# Nanobody edits against a Nitrospirota helix-turn-helix protein

The surface this nanobody covers takes in a helix, the loop that follows it, and a short strand toward the target's C-terminus. The target is a DNA binding HTH domain-containing protein from Nitrospirota. All structures and outcomes here are computed, so every effect on binding is a prediction rather than a measurement.

Target sequence: MEKEKSKLMNALEAFEKDFIISTMQTQGWSRKKTALDLGIPISTLKYKMKKLGIYESVPKRRTVKPKVL

Starting nanobody: EVQLLESGGGLVQPGGSLRLSCAASGRTSSIISMAWFRQAPGKERELVSEIKGDGKTNYADSVKGRFTISRDNSKNTLYLQMNSLKPEDTAVYYCNAVVRDGGRIFAYWGQGTLVTVSS

Structure prediction before any mutation:
């Protein structure tokens, strides 16, 4: 009895996750440059990173200025 | 959580050498790759070198043959040996770690260490 994602879907998600991480590395963790290199809108990249559980931690010392999406 | 602390930056003459260190603390067993990035004044941050969990290394073309990345797992410390330094190597150098925590990936950064190459 089959439930959940197929082996194929799991492999595709793993590949996409690894590819995005690798591209972030080569683009200096710039979302703008990464989205441009991948050929997708920055909003699409942000969505994919959240969906795939890819996060960037900033230094503890923060500005008071809130971030805008 | 992982904390990264860089050290070893300083002022050096062209042709000189420096060794950068990055001490990792916290959940260091969850680190799957580490890297050095640098940011020169007025420029975007760029990858300098990366070492993956399987030990494979990668270098920016501008530093190949001059810089060597290594990691001492017993000390949870990443190193960058920088030889034949040039003025264009002047930058703040940042340690980076990519960490797996369950199904999530986190990239952590240190605060940076300044390297100045000037006569």
């Amino acid at each position: 009895m089959e439930k959940e994602k197929s082996k194929l879907m799991n492999a595709l998600e793993a590949f996409e996750k690894d590819f995005i991480i690798s591209t972030m590395q080569t683009q200096g963790w710039s979302r703008k440059k990464t989205a441009l290199d991948l050929g997708i809108p920055i909003s699409t990249l942000k969505y994919k990173m959240k969906k795939l559980g890819i996060y960037e931690s900033v230094p503890k010392r923060r500005t008071v200025k809130p971030k805008v999406l | 959580e992982v904390q990264l602390l860089e050290s070893g930056g300083g002022l050096v003459q062209p042709g000189g050498s420096l060794r950068l260190s990055c001490a990792a603390s916290g959940r260091t067993s969850s680190i799957i790759s580490m890297a050095w990035f640098r940011q020169a004044p007025g420029k975007e941050r760029e990858l300098v070198s990366e070492i993956k969990g399987d030990g494979k290394t990668n270098y920016a073309d501008s530093v190949k043959g001059r810089f060597t990345i290594s990691r001492d797992n017993s000390k949870n410390t990443l190193y960058l040996q920088m030889n034949s330094l040039k003025p264009e190597d002047t930058a703040v150098y940042y340690c980076n770690a990519v960490v797996r925590d369950g199904g999530r990936i986190f990239a952590y950064w240190g605060q940076g260490t300044l390297v100045t190459v000037s006569s």

Numbering runs sequentially along each chain, not by an antibody scheme. The binder's CDR3 pairs backbone to backbone with target G53, Y55 and S57, while its framework residues F37 and W109 lie against target W29. Each mutant is built from the best design so far and compared with it.

1. The edit E50H replaces a CDR2 glutamate that hydrogen-bonds to target Q25. The takeaway is that predicted binding deteriorates. Histidine only grazes Q25, and binder F37 loses its contact with target W29. The ring probably cannot present an acceptor where the carboxylate does, and E50 stays.

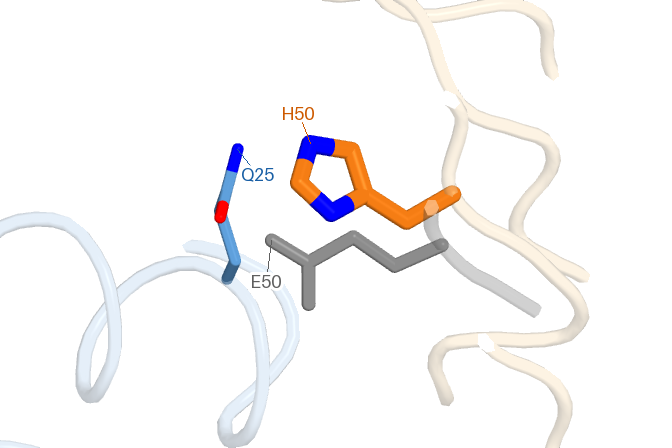
E50H beside target Q25, with the old side chain in gray, the new one in orange and target residues in blue. Dashes in these pictures mark polar contacts in a single prediction; the discussion ignores those that don't recur across predictions.

2. Here F106G is examined, at a CDR3 phenylalanine that rests against target Y55. Predicted binding is diminished by it. Glycine makes almost no contact with Y55. It also makes the backbone more flexible between two residues that pair with the target's strand, which may be the greater cost. F106 is retained.

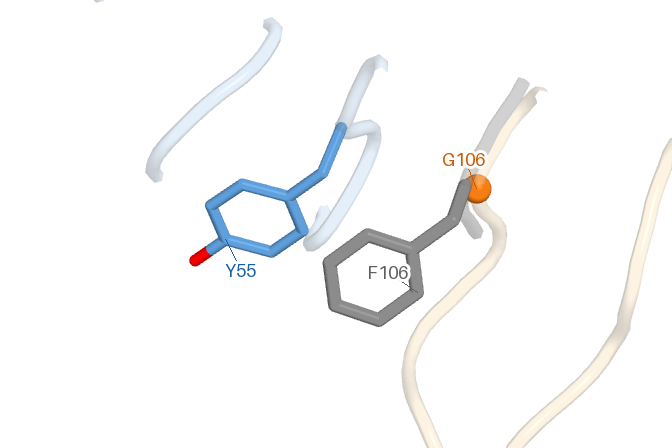
F106G beside target Y55.

3. Binder I105, in CDR3, sits against target I21 and forms backbone hydrogen bonds with G53 and Y55. If the binder is edited by I105Y, it is predicted to bind less strongly. Tyrosine keeps these contacts and adds target K17, while binder R104 gains contact with target G53 and binder R100 no longer lies near the like charge of K17. None of this explains the loss, though the ring may fit less well than isoleucine. The edit is dropped.

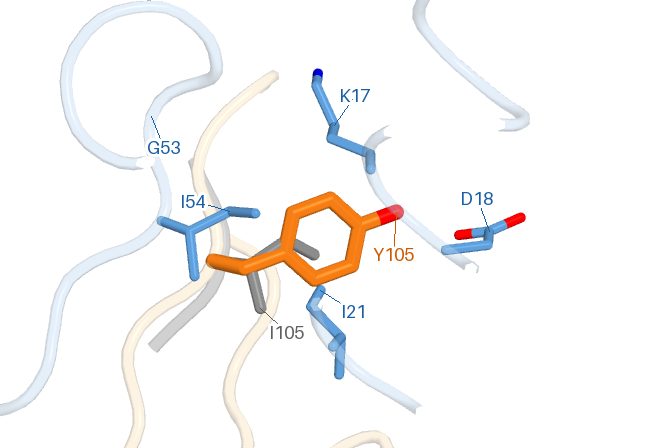
I105Y with target K17, D18, I21, G53 and I54.

4. Binder G103, also in CDR3, hydrogen-bonds to target K17 through its backbone. Were the binder to take on G103Y, the predicted result would be improved binding. Tyrosine keeps that bond, lies across target L52 and G53, and hydrogen-bonds to the backbone of K51. The ring likely helps by covering a helix end that glycine leaves bare. This mutant becomes the best design so far.

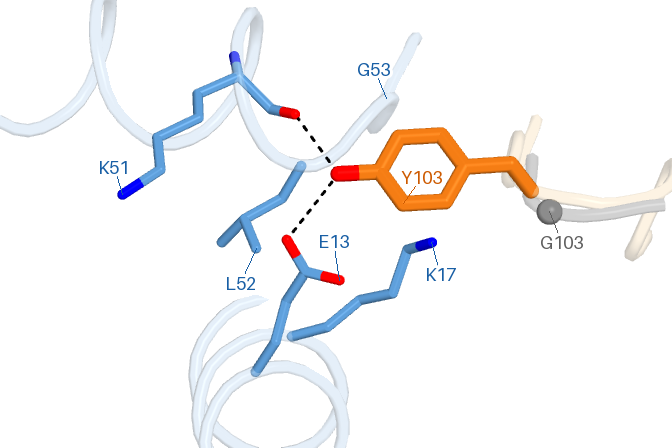
G103Y with target E13, K17, K51, L52 and G53.

5. F106Y adds a hydroxyl to the binder ring that meets target Y55. With this edit in place, predicted affinity roughly holds. Tyrosine makes the same contact, and its hydroxyl apparently finds no useful partner. The design keeps F106.

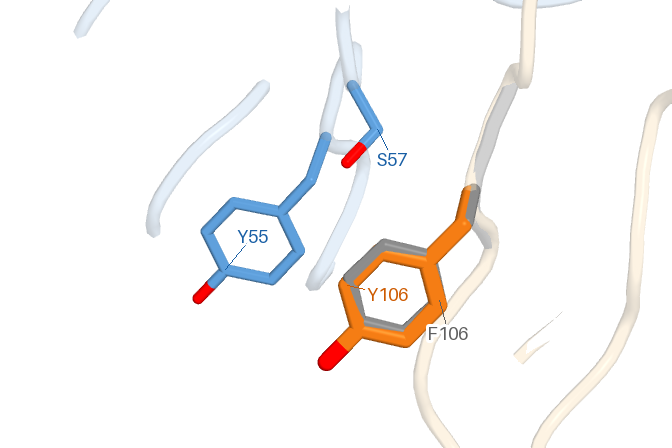
F106Y with target Y55 and S57.

6. A107M lengthens a CDR3 alanine that touches target W29 and E56 and pairs with the backbone of Y55 and S57. The upshot is that predicted binding deteriorates sharply. Methionine has the same partners, so the contacts alone give no explanation. The space between the paired strands and W29 may be too tight for a long side chain. A107 stays.

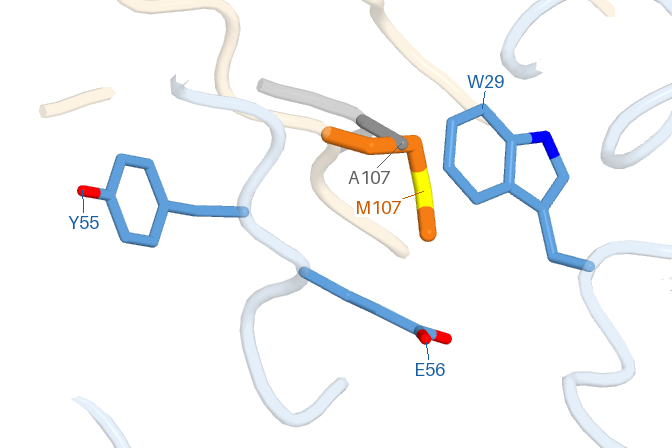
A107M with target W29, Y55 and E56.

7. Next is N96R, at the base of CDR3, where asparagine only brushes target Q25 and W29. Predicted binding is greatly diminished, and the model finds no reliable arrangement of the complex. There are thus no new contacts to interpret, but a long, charged arginine plausibly crowds the area around W29. The edit is discarded.

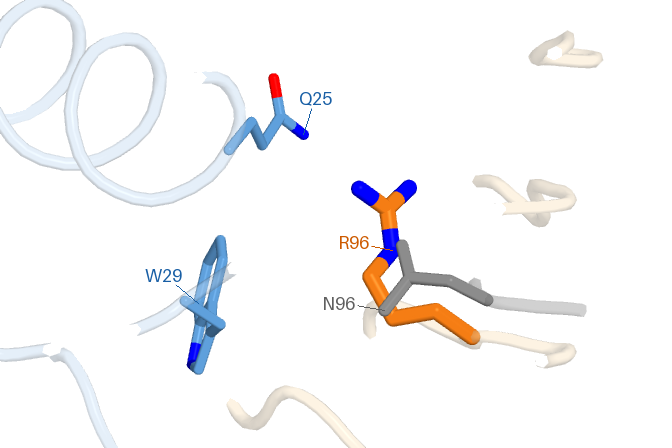
N96R with target Q25 and W29.

8. In the current design, binder I105 touches both K17 and I21 of the target. Edited by I105W, the binder is expected to bind less strongly. Tryptophan retains both contacts and the backbone pairing, and binder R100 again loses its proximity to K17. As with tyrosine, a bulky ring seems ill suited to the site, although no lost favorable contact shows why. I105 remains.

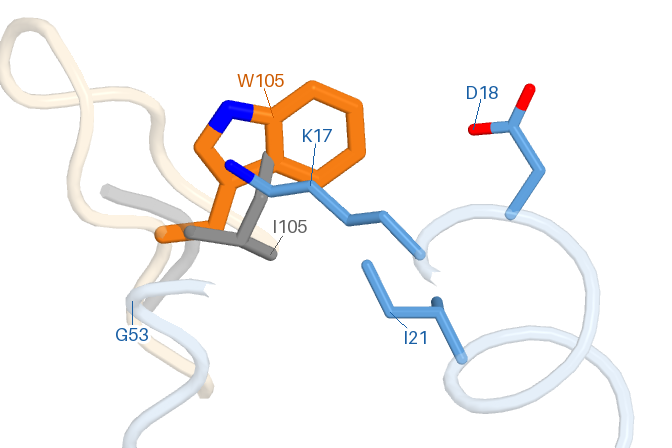
I105W with target K17, D18, I21 and G53.

9. Binder V98, in CDR3, makes only glancing contact with target I21, Q25 and W29. Were the binder to take on V98Y, the prediction is a large loss of binding. The complex can no longer be modeled with confidence. Light contact need not mean ample room, and a rigid tyrosine probably overfills this gap. The edit is not kept.

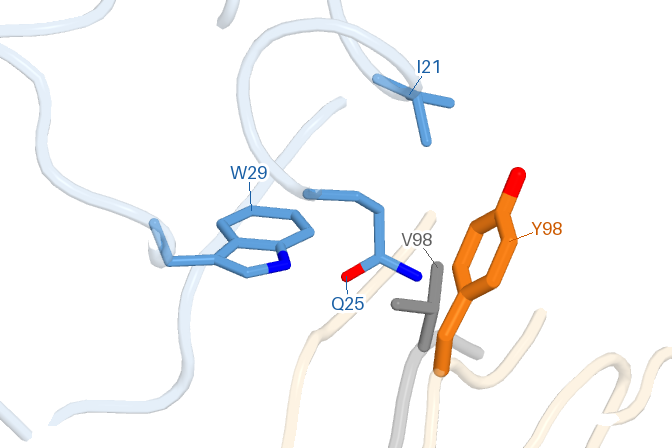
V98Y with target I21, Q25 and W29.

10. I105V trims one carbon from the isoleucine that touches target K17 and I21. When you put it into the binder, predicted affinity is about unchanged. Valine gives up K17 but keeps I21 and the backbone bonds to G53 and Y55. This suggests that a compact, branched, nonpolar group against I21 is enough. The design continues with I105.

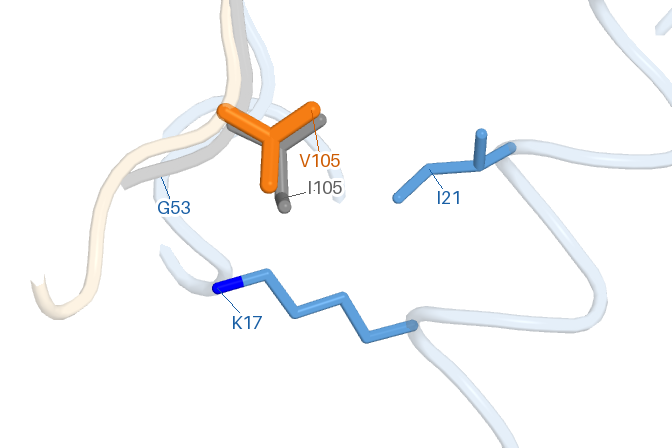
I105V with target K17, I21 and G53.

11. Y103M replaces the binder tyrosine that covers target L52 and G53 and hydrogen-bonds to K17 and K51. The takeaway here is weaker predicted binding. Only the backbone bond to K17 survives. Methionine is hydrophobic, but its flexible chain apparently cannot stand in for a flat ring on this patch. Y103 stays.

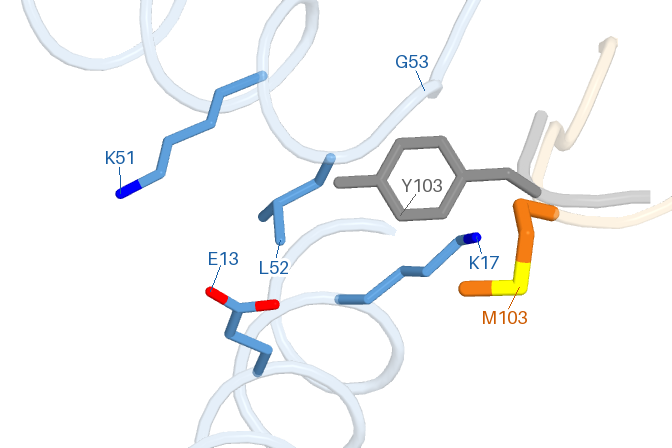
Y103M with target E13, K17, K51, L52 and G53.

12. Here Y103T is examined, at the same tyrosine with its contacts to target K17, K51, L52 and G53. Predicted binding is reduced. Threonine also keeps only the K17 bond, and a new contact between binder W109 and target P59 does not compensate. Its side chain is probably too short to cover the helix end, and Y103 is retained.

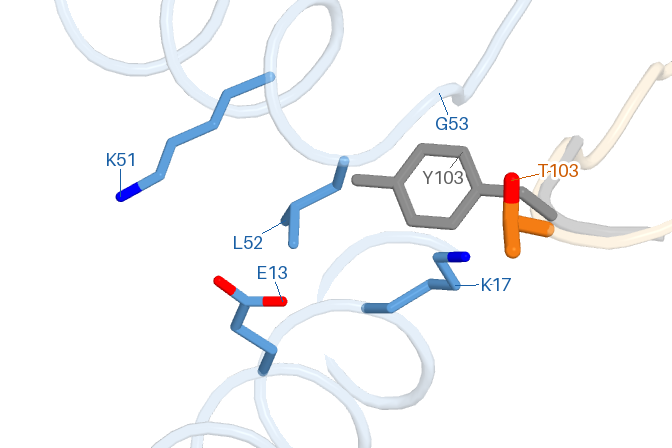
Y103T with target E13, K17, K51, L52 and G53.

13. I105Y returns, this time with binder Y103 present and the isoleucine touching target K17 and I21. So edited, the binder is predicted to bind less strongly. Tyrosine keeps the same partners and backbone bonds, while binder R100 is no longer close to K17. The same result in both backgrounds points to poor local fit, and I105 stays.

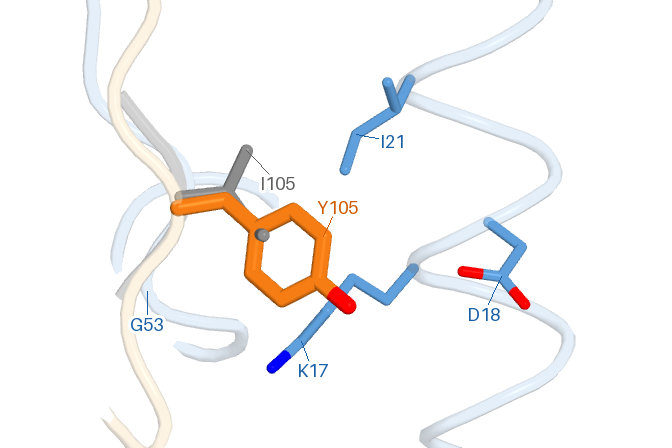
I105Y with target K17, D18, I21 and G53.

14. Binder R104, in CDR3, lies against target Y55. Were it reversed in charge by R104D, the expected result would be better binding. Aspartate still touches Y55 and forms no new salt bridge, so the contacts do not account for the gain. The target is rich in lysine, and a negative charge here may suit its overall electrostatics. This mutant is now the best design so far.

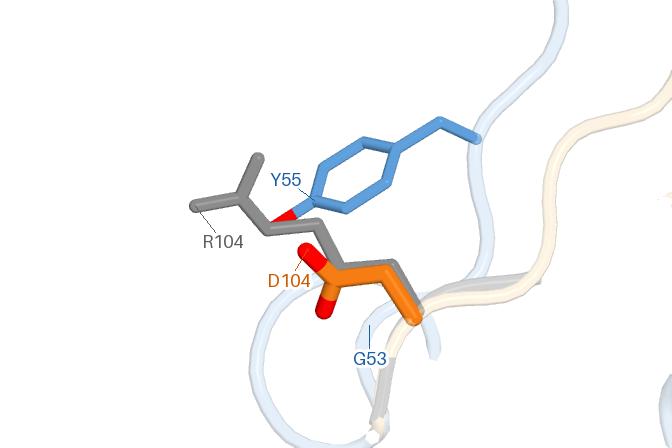
R104D with target G53 and Y55.

15. V98L enlarges a binder valine that now only skims target Q25. When you put this edit in, predicted affinity rises. Leucine lightly touches I21 and W29 as well as Q25, and probably fills the gap without the crowding of tyrosine. Binder Y103 loses its hydrogen bond to target K51, which suggests that this bond is dispensable. The edit is carried forward.

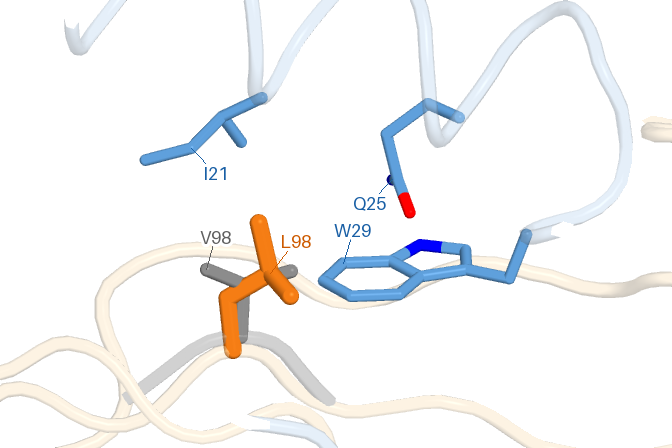
V98L with target I21, Q25 and W29.

16. I105S puts a small polar residue where isoleucine rests against target I21. The upshot is that predicted binding worsens. Serine keeps the backbone pairing and hydrogen-bonds to target K17, and binder Y103 regains its bond to K51, but the I21 contact disappears. The added hydrogen bonds seem not to repay the lost nonpolar packing. I105 is kept.

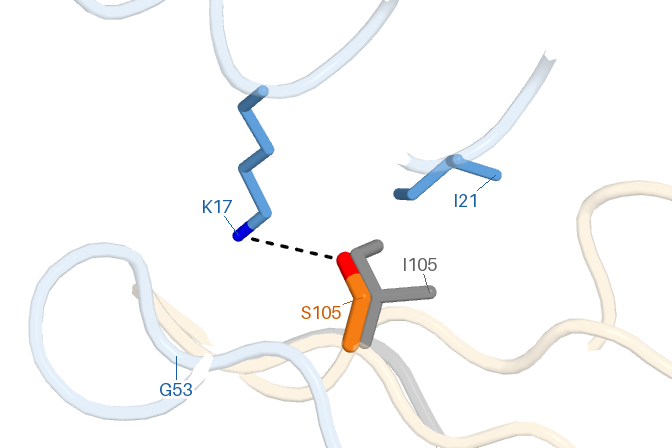
I105S with target K17, I21 and G53.

17. Here F106K is examined, replacing the binder ring that lies against target Y55. Predicted binding is essentially unaffected. Lysine makes little contact with Y55, so the ring contact seems to matter little. The earlier loss with glycine therefore more likely reflects backbone flexibility. F106 stays.

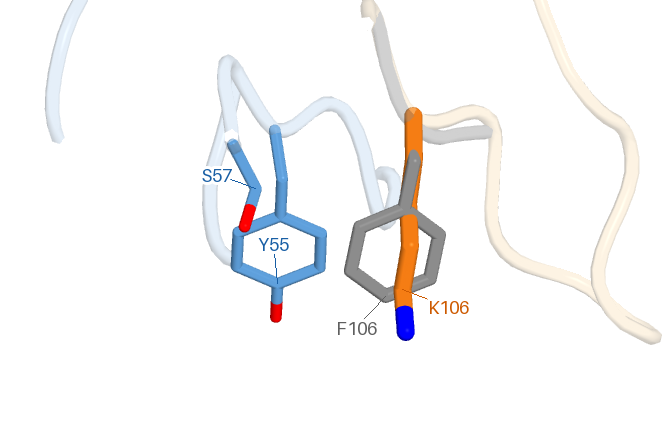
F106K with target Y55 and S57.

The best design overall is mutant 15, which carries V98L, G103Y and R104D. It is predicted to bind far better than the starting nanobody, and its interface is modeled with confidence.

Final sequence: EVQLLESGGGLVQPGGSLRLSCAASGRTSSIISMAWFRQAPGKERELVSEIKGDGKTNYADSVKGRFTISRDNSKNTLYLQMNSLKPEDTAVYYCNALVRDGYDIFAYWGQGTLVTVSS

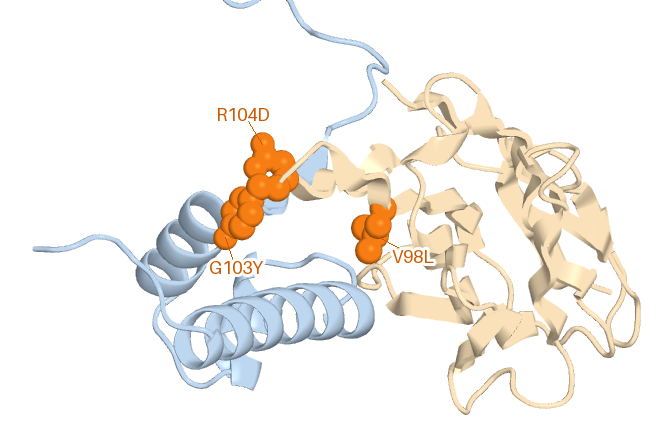
The final complex, with the target in pale blue, the binder in pale orange and the side chains that differ from the start as orange spheres.

Against this target, the predictions favor a CDR3 that pairs with the backbone of target G53, Y55 and S57 through binder positions 105 and 107. Position 105 needs a compact nonpolar side chain against target I21, either isoleucine or valine, while 107 fares better as alanine than methionine. Tyrosine at 103 covers target L52 and G53, aspartate is preferred to arginine at 104, and leucine suits the gap at 98. Position 106 accepts phenylalanine, tyrosine or lysine.

Outside CDR3, the predictions favor keeping binder E50 for its hydrogen bond to target Q25. Binder F37 and W109 lie against target W29, and binder E44 and R45 form salt bridges with target K33 and E56, respectively, though no edit tests these four positions.

The costliest changes in the predictions are oversized side chains near target W29: arginine at binder position 96, tyrosine at 98 and methionine at 107. The predictions also argue against aromatics or serine at 105, glycine at 106, histidine at 50 and giving up the ring at 103.